# Fitting an antibody to a DUF2288 protein

How can an antibody grip a surface where charged side chains, exposed backbone and greasy patches lie side by side? This site on a DUF2288 domain-containing protein poses that problem across helices, strands and loops.

Target sequence: MSSPQSPEEIKAKLNLETSRIHWHELQTYYARGQVVRVAPELDLLNVAAQLAADNKAQFEHWMSGGQVGEVAPDLARAWYDRNAELWAVVIAPWVLVQDRSGERLH

Starting antibody variable domains: VH: QVQLVQSGAEVKKPGASVKVSCKASGYTFTSPYISWVRQAPGQGLEWMGWINHNSGETNYAQKLQGRVTMTTDTSTSTAYMELRSLRSDDTAVYYCARGLGFFPSLLGLWGRGTLVTVSS VL: DIQMTQSPSSVSASVGDRVTITCRASQGIYLYLAWYQQKPGKAPKLLIYAADDLQSGVPSRFSGSGSGTDFTLTISSLQPEDFATYYCQQRFDYPLTFGGGTKVEIK

Numbering runs sequentially along each chain, and antibody residues are marked heavy or light. All structures and binding outcomes here are computed, and none has been measured. Each variant is built on the current lead, initially the starting antibody, and compared with it.

## Variant 1

Q: Heavy F103, in CDR-H3, packs against target Y30, G33 and E70. Would heavy F103N be worth keeping?

A: Yes, predicted binding improves greatly, and this becomes the current lead. The asparagine only grazes those residues, but heavy Y33 gains a hydrogen bond to the target E70 backbone. A smaller, polar side chain may let neighboring loops settle better.

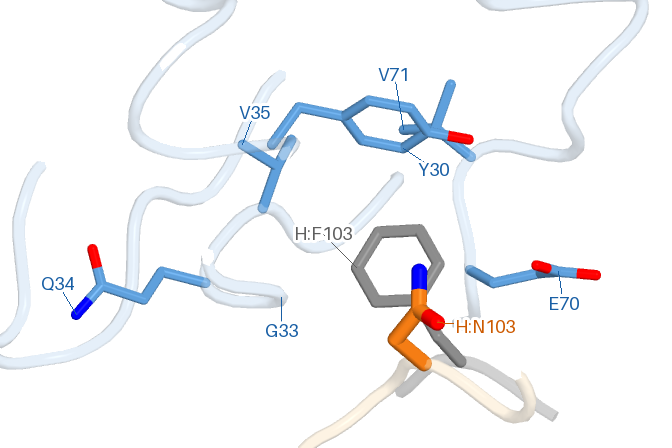
Heavy F103N beside target Y30, G33 and E70, with the old side chain gray, the new one orange and target residues blue. In every panel, a dashed line is a polar contact in that particular model; only those that persist from model to model count as bonds in the text.

## Variant 2

Q: Heavy P104, in CDR-H3, rests against target E70. Is heavy P104R affinity-enhancing, affinity-reducing or neutral?

A: Strongly affinity-reducing, by prediction. No reliable bound arrangement emerges. Arginine could complement the glutamate, but proline's ring may be needed to shape the loop.

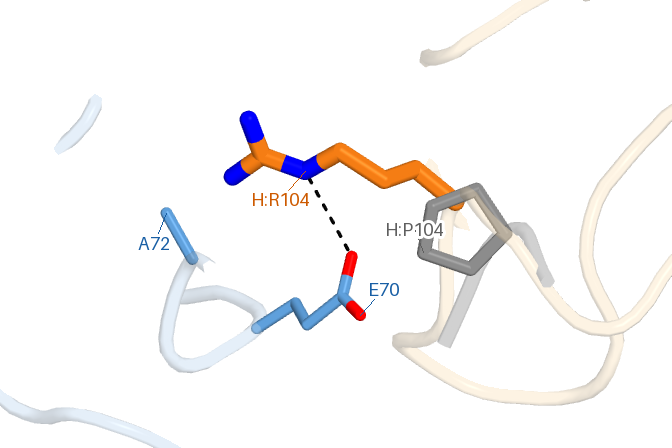
Heavy P104R with target E70 and A72.

## Variant 3

Q: Heavy P104 touches target E70, while light Q55, in CDR-L2, has no consistent target contact. Would heavy P104R with light Q55E mature affinity?

A: No, predicted affinity erodes sharply. Again the antibody cannot be placed with confidence. The arginine alone does this too, so little can be learned about the glutamate.

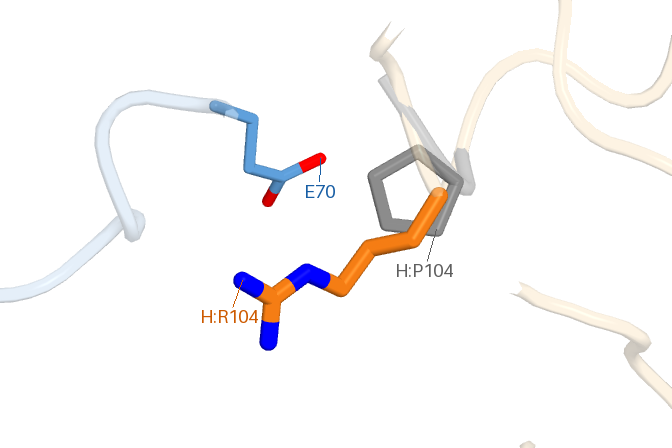
Heavy P104R near target E70.

## Variant 4

Q: In CDR-H2, heavy W50 brushes target E70 and heavy S55 lies against target S64. True or false: heavy W50R with heavy S55Y would boost affinity.

A: False; computed affinity falls steeply. The arginine forms a salt bridge with target D74, and the tyrosine hydrogen-bonds to the target G66 backbone. However, heavy F29 loses target D54 and K56, and heavy T30 loses target W94. Disturbed packing may outweigh the new bonds, though neither mutation can be singled out.

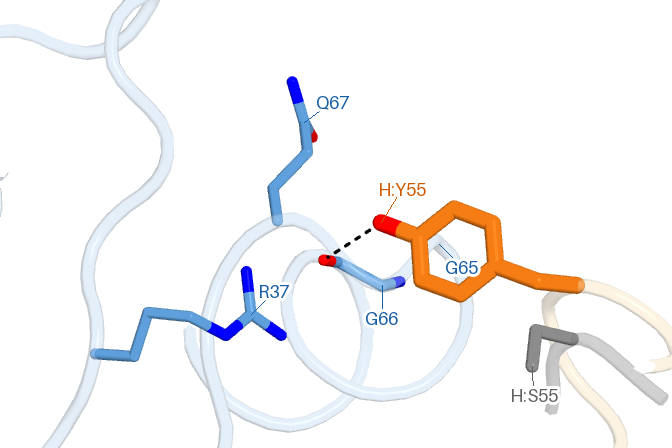
Heavy S55Y near target G65, G66 and Q67, with the old binder laid onto the new pose.

## Variant 5

Q: Light Y32, in CDR-L1, hydrogen-bonds to target Q27 and packs against target Y30 and A31. Where does light Y32V stand relative to the current lead?

A: Behind it in predicted binding. Valine keeps no steady contact, and the light F92 backbone loses its hydrogen bond to target R77. Reaching this helix probably takes tyrosine's long ring and hydroxyl.

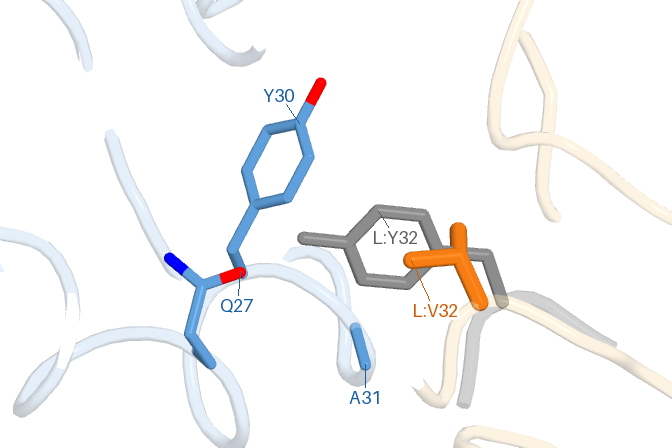
Light Y32V facing target Q27, Y30 and A31.

## Variant 6

Q: Light Y32 meets target Q27, Y30 and A31, and light D93, in CDR-L3, forms a salt bridge with target R77. Briefly, what do light Y32D and light D93Y together do to binding?

A: They impair it in the model. The aspartate scarcely reaches the helix, while the new tyrosine packs against and hydrogen-bonds to target R77. Losing either the original ring or the salt bridge could be responsible.

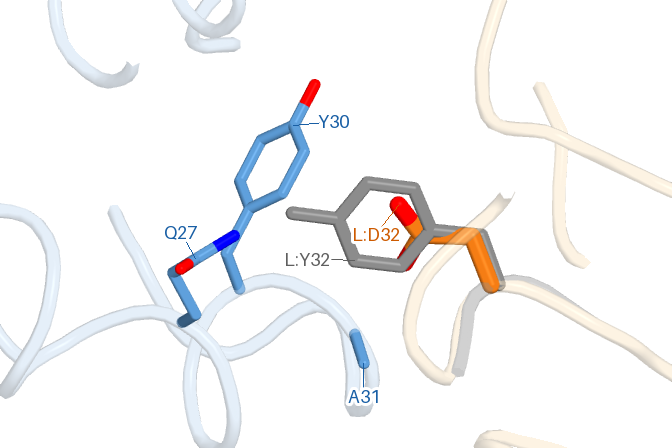
Light Y32D facing target Q27, Y30 and A31.

## Variant 7

Q: Light Y94, in CDR-L3, hydrogen-bonds to target E70 and leans on target P73. If light Y94L were adopted, would it be worth keeping?

A: No, predicted binding declines. Leucine still touches the proline but cannot make the hydrogen bond, and several heavy-chain contacts rearrange. This position seems to reward a polar tip as well as bulk.

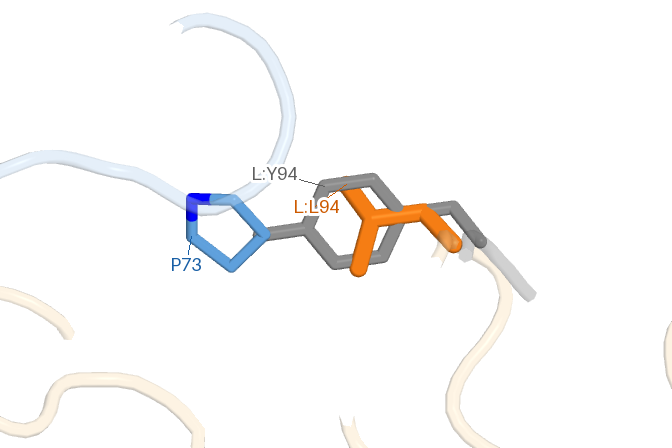
Light Y94L beside target P73, with the old binder laid onto the new pose.

## Variant 8

Q: Heavy F102, in CDR-H3, nestles against target V36, F59, M63 and W94. Light R91, in CDR-L3, hydrogen-bonds to the backbone of target Y30 and A31. How would you classify heavy F102M with light R91L?

A: As affinity-reducing, by computation. The pose shifts, and methionine keeps target M63 but leaves the rest of that patch for G33, G69 and E70. Leucine finds no lasting contact. Both aromatic packing and backbone bonds are lost, and either loss could matter.

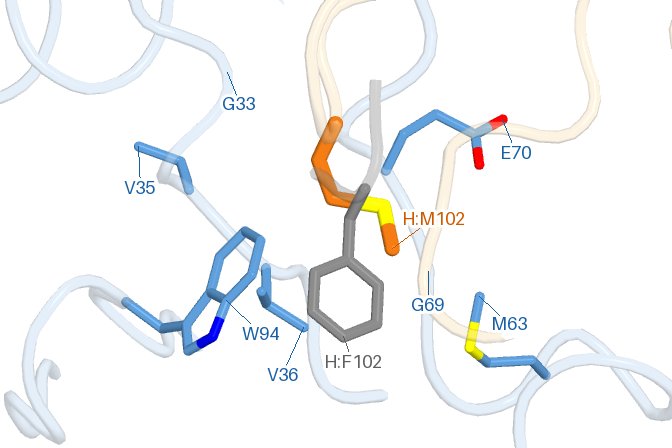
Heavy F102M among target G33, V36, M63, G69, E70 and W94.

## Variant 9

Q: Light A50, in CDR-L2, sits against target A31 and R32. Would light A50V count as affinity-maturing?

A: No, modelled affinity erodes. Valine retains only target A31, and heavy F102 loses target F59 and M63, although CDR-H3 gains hydrogen bonds. A branched side chain may be too bulky this close to the helix.

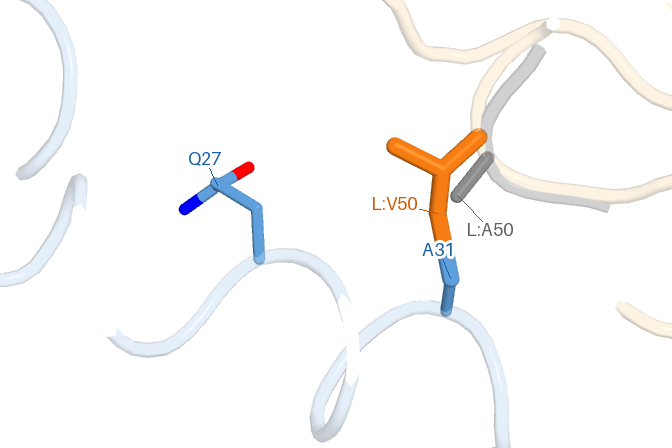
Light A50V near target Q27 and A31, with the old binder laid onto the new pose.

## Variant 10

Q: Light D53, in CDR-L2, forms a salt bridge with target R32. True or false: light D53S would raise affinity.

A: False; predicted affinity stays about level, and the current lead is retained. Serine hardly touches the arginine. The bridge may be worth little because water competes for both charges.

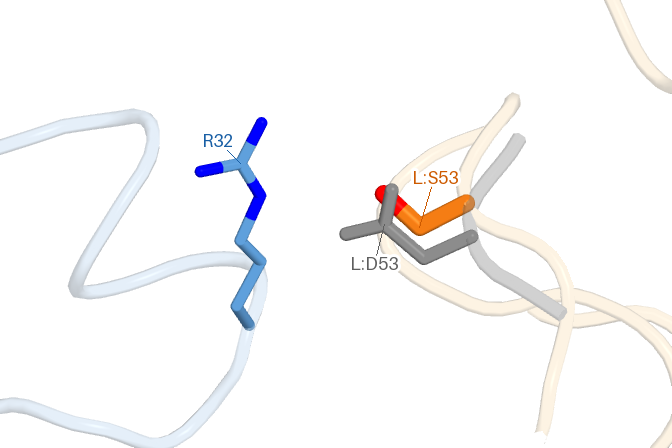
Light D53S beside target R32.

## Variant 11

Q: Heavy G101, in CDR-H3, grazes target G33 and W94, and light L31, in CDR-L1, grazes target T28 and A31. Where does heavy G101R with light L31V stand against the current lead?

A: Ahead in predicted binding, so both mutations join heavy F103N in the current lead. The pose shifts: valine packs against target T28, heavy Y33 reaches target P73, and heavy F29 gives up several contacts. The arginine only skims target M63 and E70. Better overall seating may explain the gain, but neither mutation is tested alone.

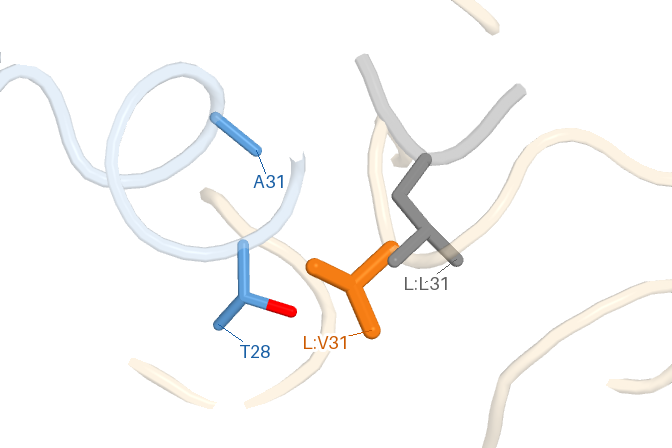
Light L31V beside target T28 and A31.

## Variant 12

Q: Heavy P104 now packs against target E70 and P73. Briefly, how does heavy P104R affect binding in this setting?

A: It impairs predicted binding. Arginine forms a salt bridge and a backbone hydrogen bond with target E70, but the pose moves, separating heavy Y33 from target P73 and heavy F102 from target G33. Loop shape again appears to matter more than charge pairing.

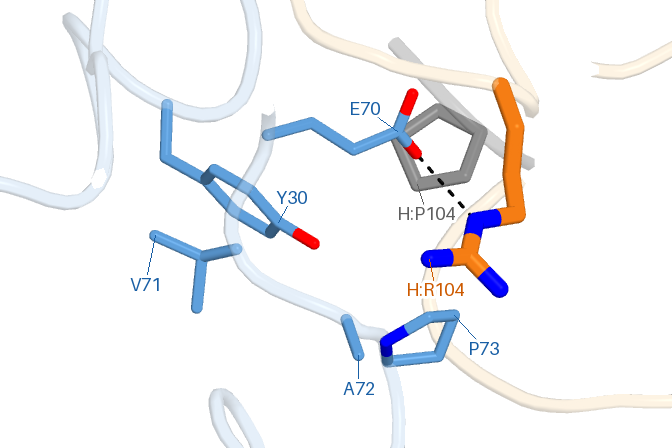
Heavy P104R near target E70, A72 and P73.

## Variant 13

Q: Heavy P104 touches target E70 and P73. Light Y32 hydrogen-bonds to both side chain and backbone of target Q27 and packs against Y30 and A31. Would heavy P104R with light Y32L be worth adopting?

A: No, computed binding declines greatly. The arginine pairs with target E70 as before, while leucine keeps target Y30 and A31 but loses Q27. The drop exceeds that for heavy P104R alone, suggesting that greasy bulk cannot replace tyrosine's hydrogen bonds.

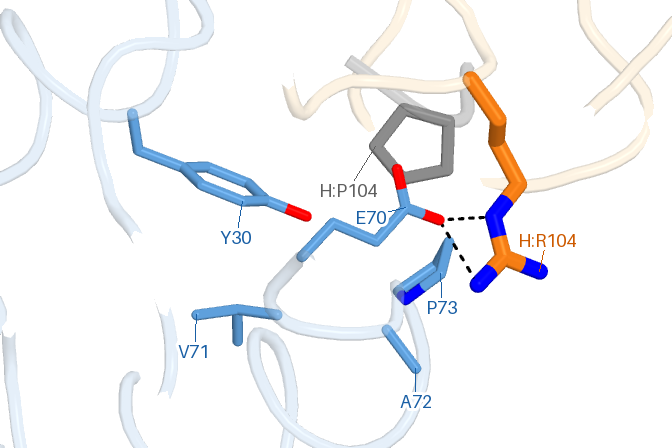
Heavy P104R, in the double mutant, near target E70, A72 and P73.

## Variant 14

Q: Light Y32 bonds to target Q27, and light D53 pairs with target R32. Is light Y32L with light D53T affinity-enhancing, affinity-reducing or neutral?

A: It is predicted to be strongly affinity-reducing. Leucine again loses target Q27, threonine makes only glancing contact with target R32, and the pose shifts. Since serine was tolerated at light position 53 in an earlier lead, the missing tyrosine is the likelier cause.

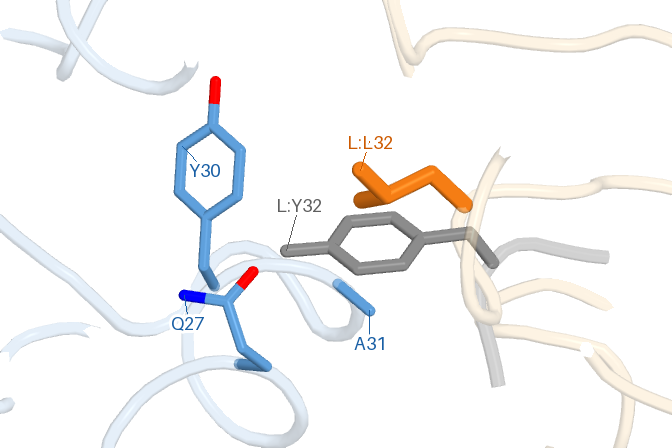
Light Y32L facing target Q27, Y30 and A31.

## Variant 15

Q: Heavy R101 lightly touches target M63 and E70. Would heavy R101F mature affinity?

A: No, expected affinity erodes severely, and no dependable pose is found. The arginine's sparse contacts do not explain this. Perhaps a rigid ring cannot fit where glycine or a flexible side chain can.

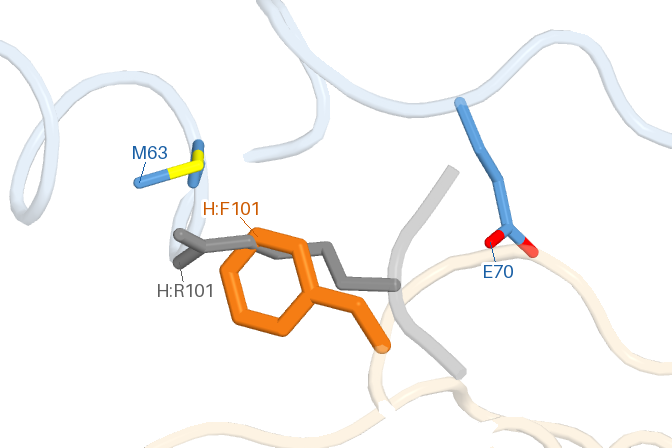
Heavy R101F near target M63 and E70, with the variant laid onto the earlier design's pose.

## What this target wants

The best design is variant 11, carrying heavy G101R, heavy F103N and light L31V. It is predicted to bind far better than the starting antibody, with moderate confidence in the modelled interface.

Final sequences: VH: QVQLVQSGAEVKKPGASVKVSCKASGYTFTSPYISWVRQAPGQGLEWMGWINHNSGETNYAQKLQGRVTMTTDTSTSTAYMELRSLRSDDTAVYYCARGLRFNPSLLGLWGRGTLVTVSS VL: DIQMTQSPSSVSASVGDRVTITCRASQGIYVYLAWYQQKPGKAPKLLIYAADDLQSGVPSRFSGSGSGTDFTLTISSLQPEDFATYYCQQRFDYPLTFGGGTKVEIK

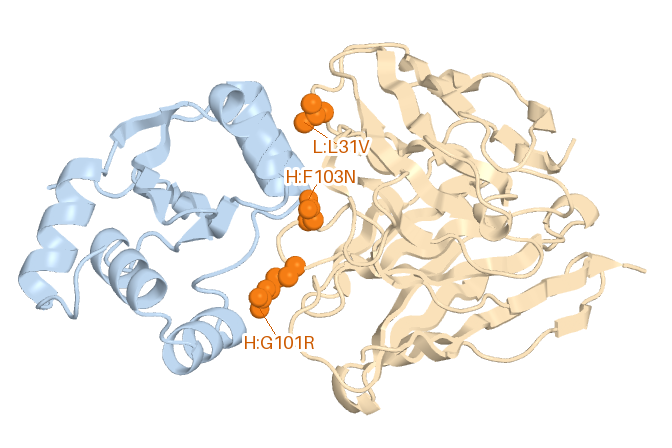
The final complex, with the target pale blue, the binder pale orange and side chains that differ from the start as orange spheres.

Along the target helix from Q27 to R32, the predictions favor tyrosine at light 32, for its ring and hydrogen bonds, and a small alanine at light 50. Light R91 bonds to the helix backbone, though it is never changed alone. The salt bridge from light D53 to target R32 looks dispensable.

In CDR-H3, they favor a small polar residue at heavy 103 and proline at heavy 104, against target E70 and P73. Heavy F102 supplies a ring against target V36 and W94, though its share is not isolated. Tyrosine is preferred at light 94, beside target P73, and heavy R101 and light V31 are supported as a pair.

The predictions argue against aromatic rings at heavy 101 or 103, branching at light 50, and replacing light Y32 or Y94 with aliphatic residues. They also warn against giving up heavy P104 for a salt bridge: here, a new charge pair does not make up for disturbed packing.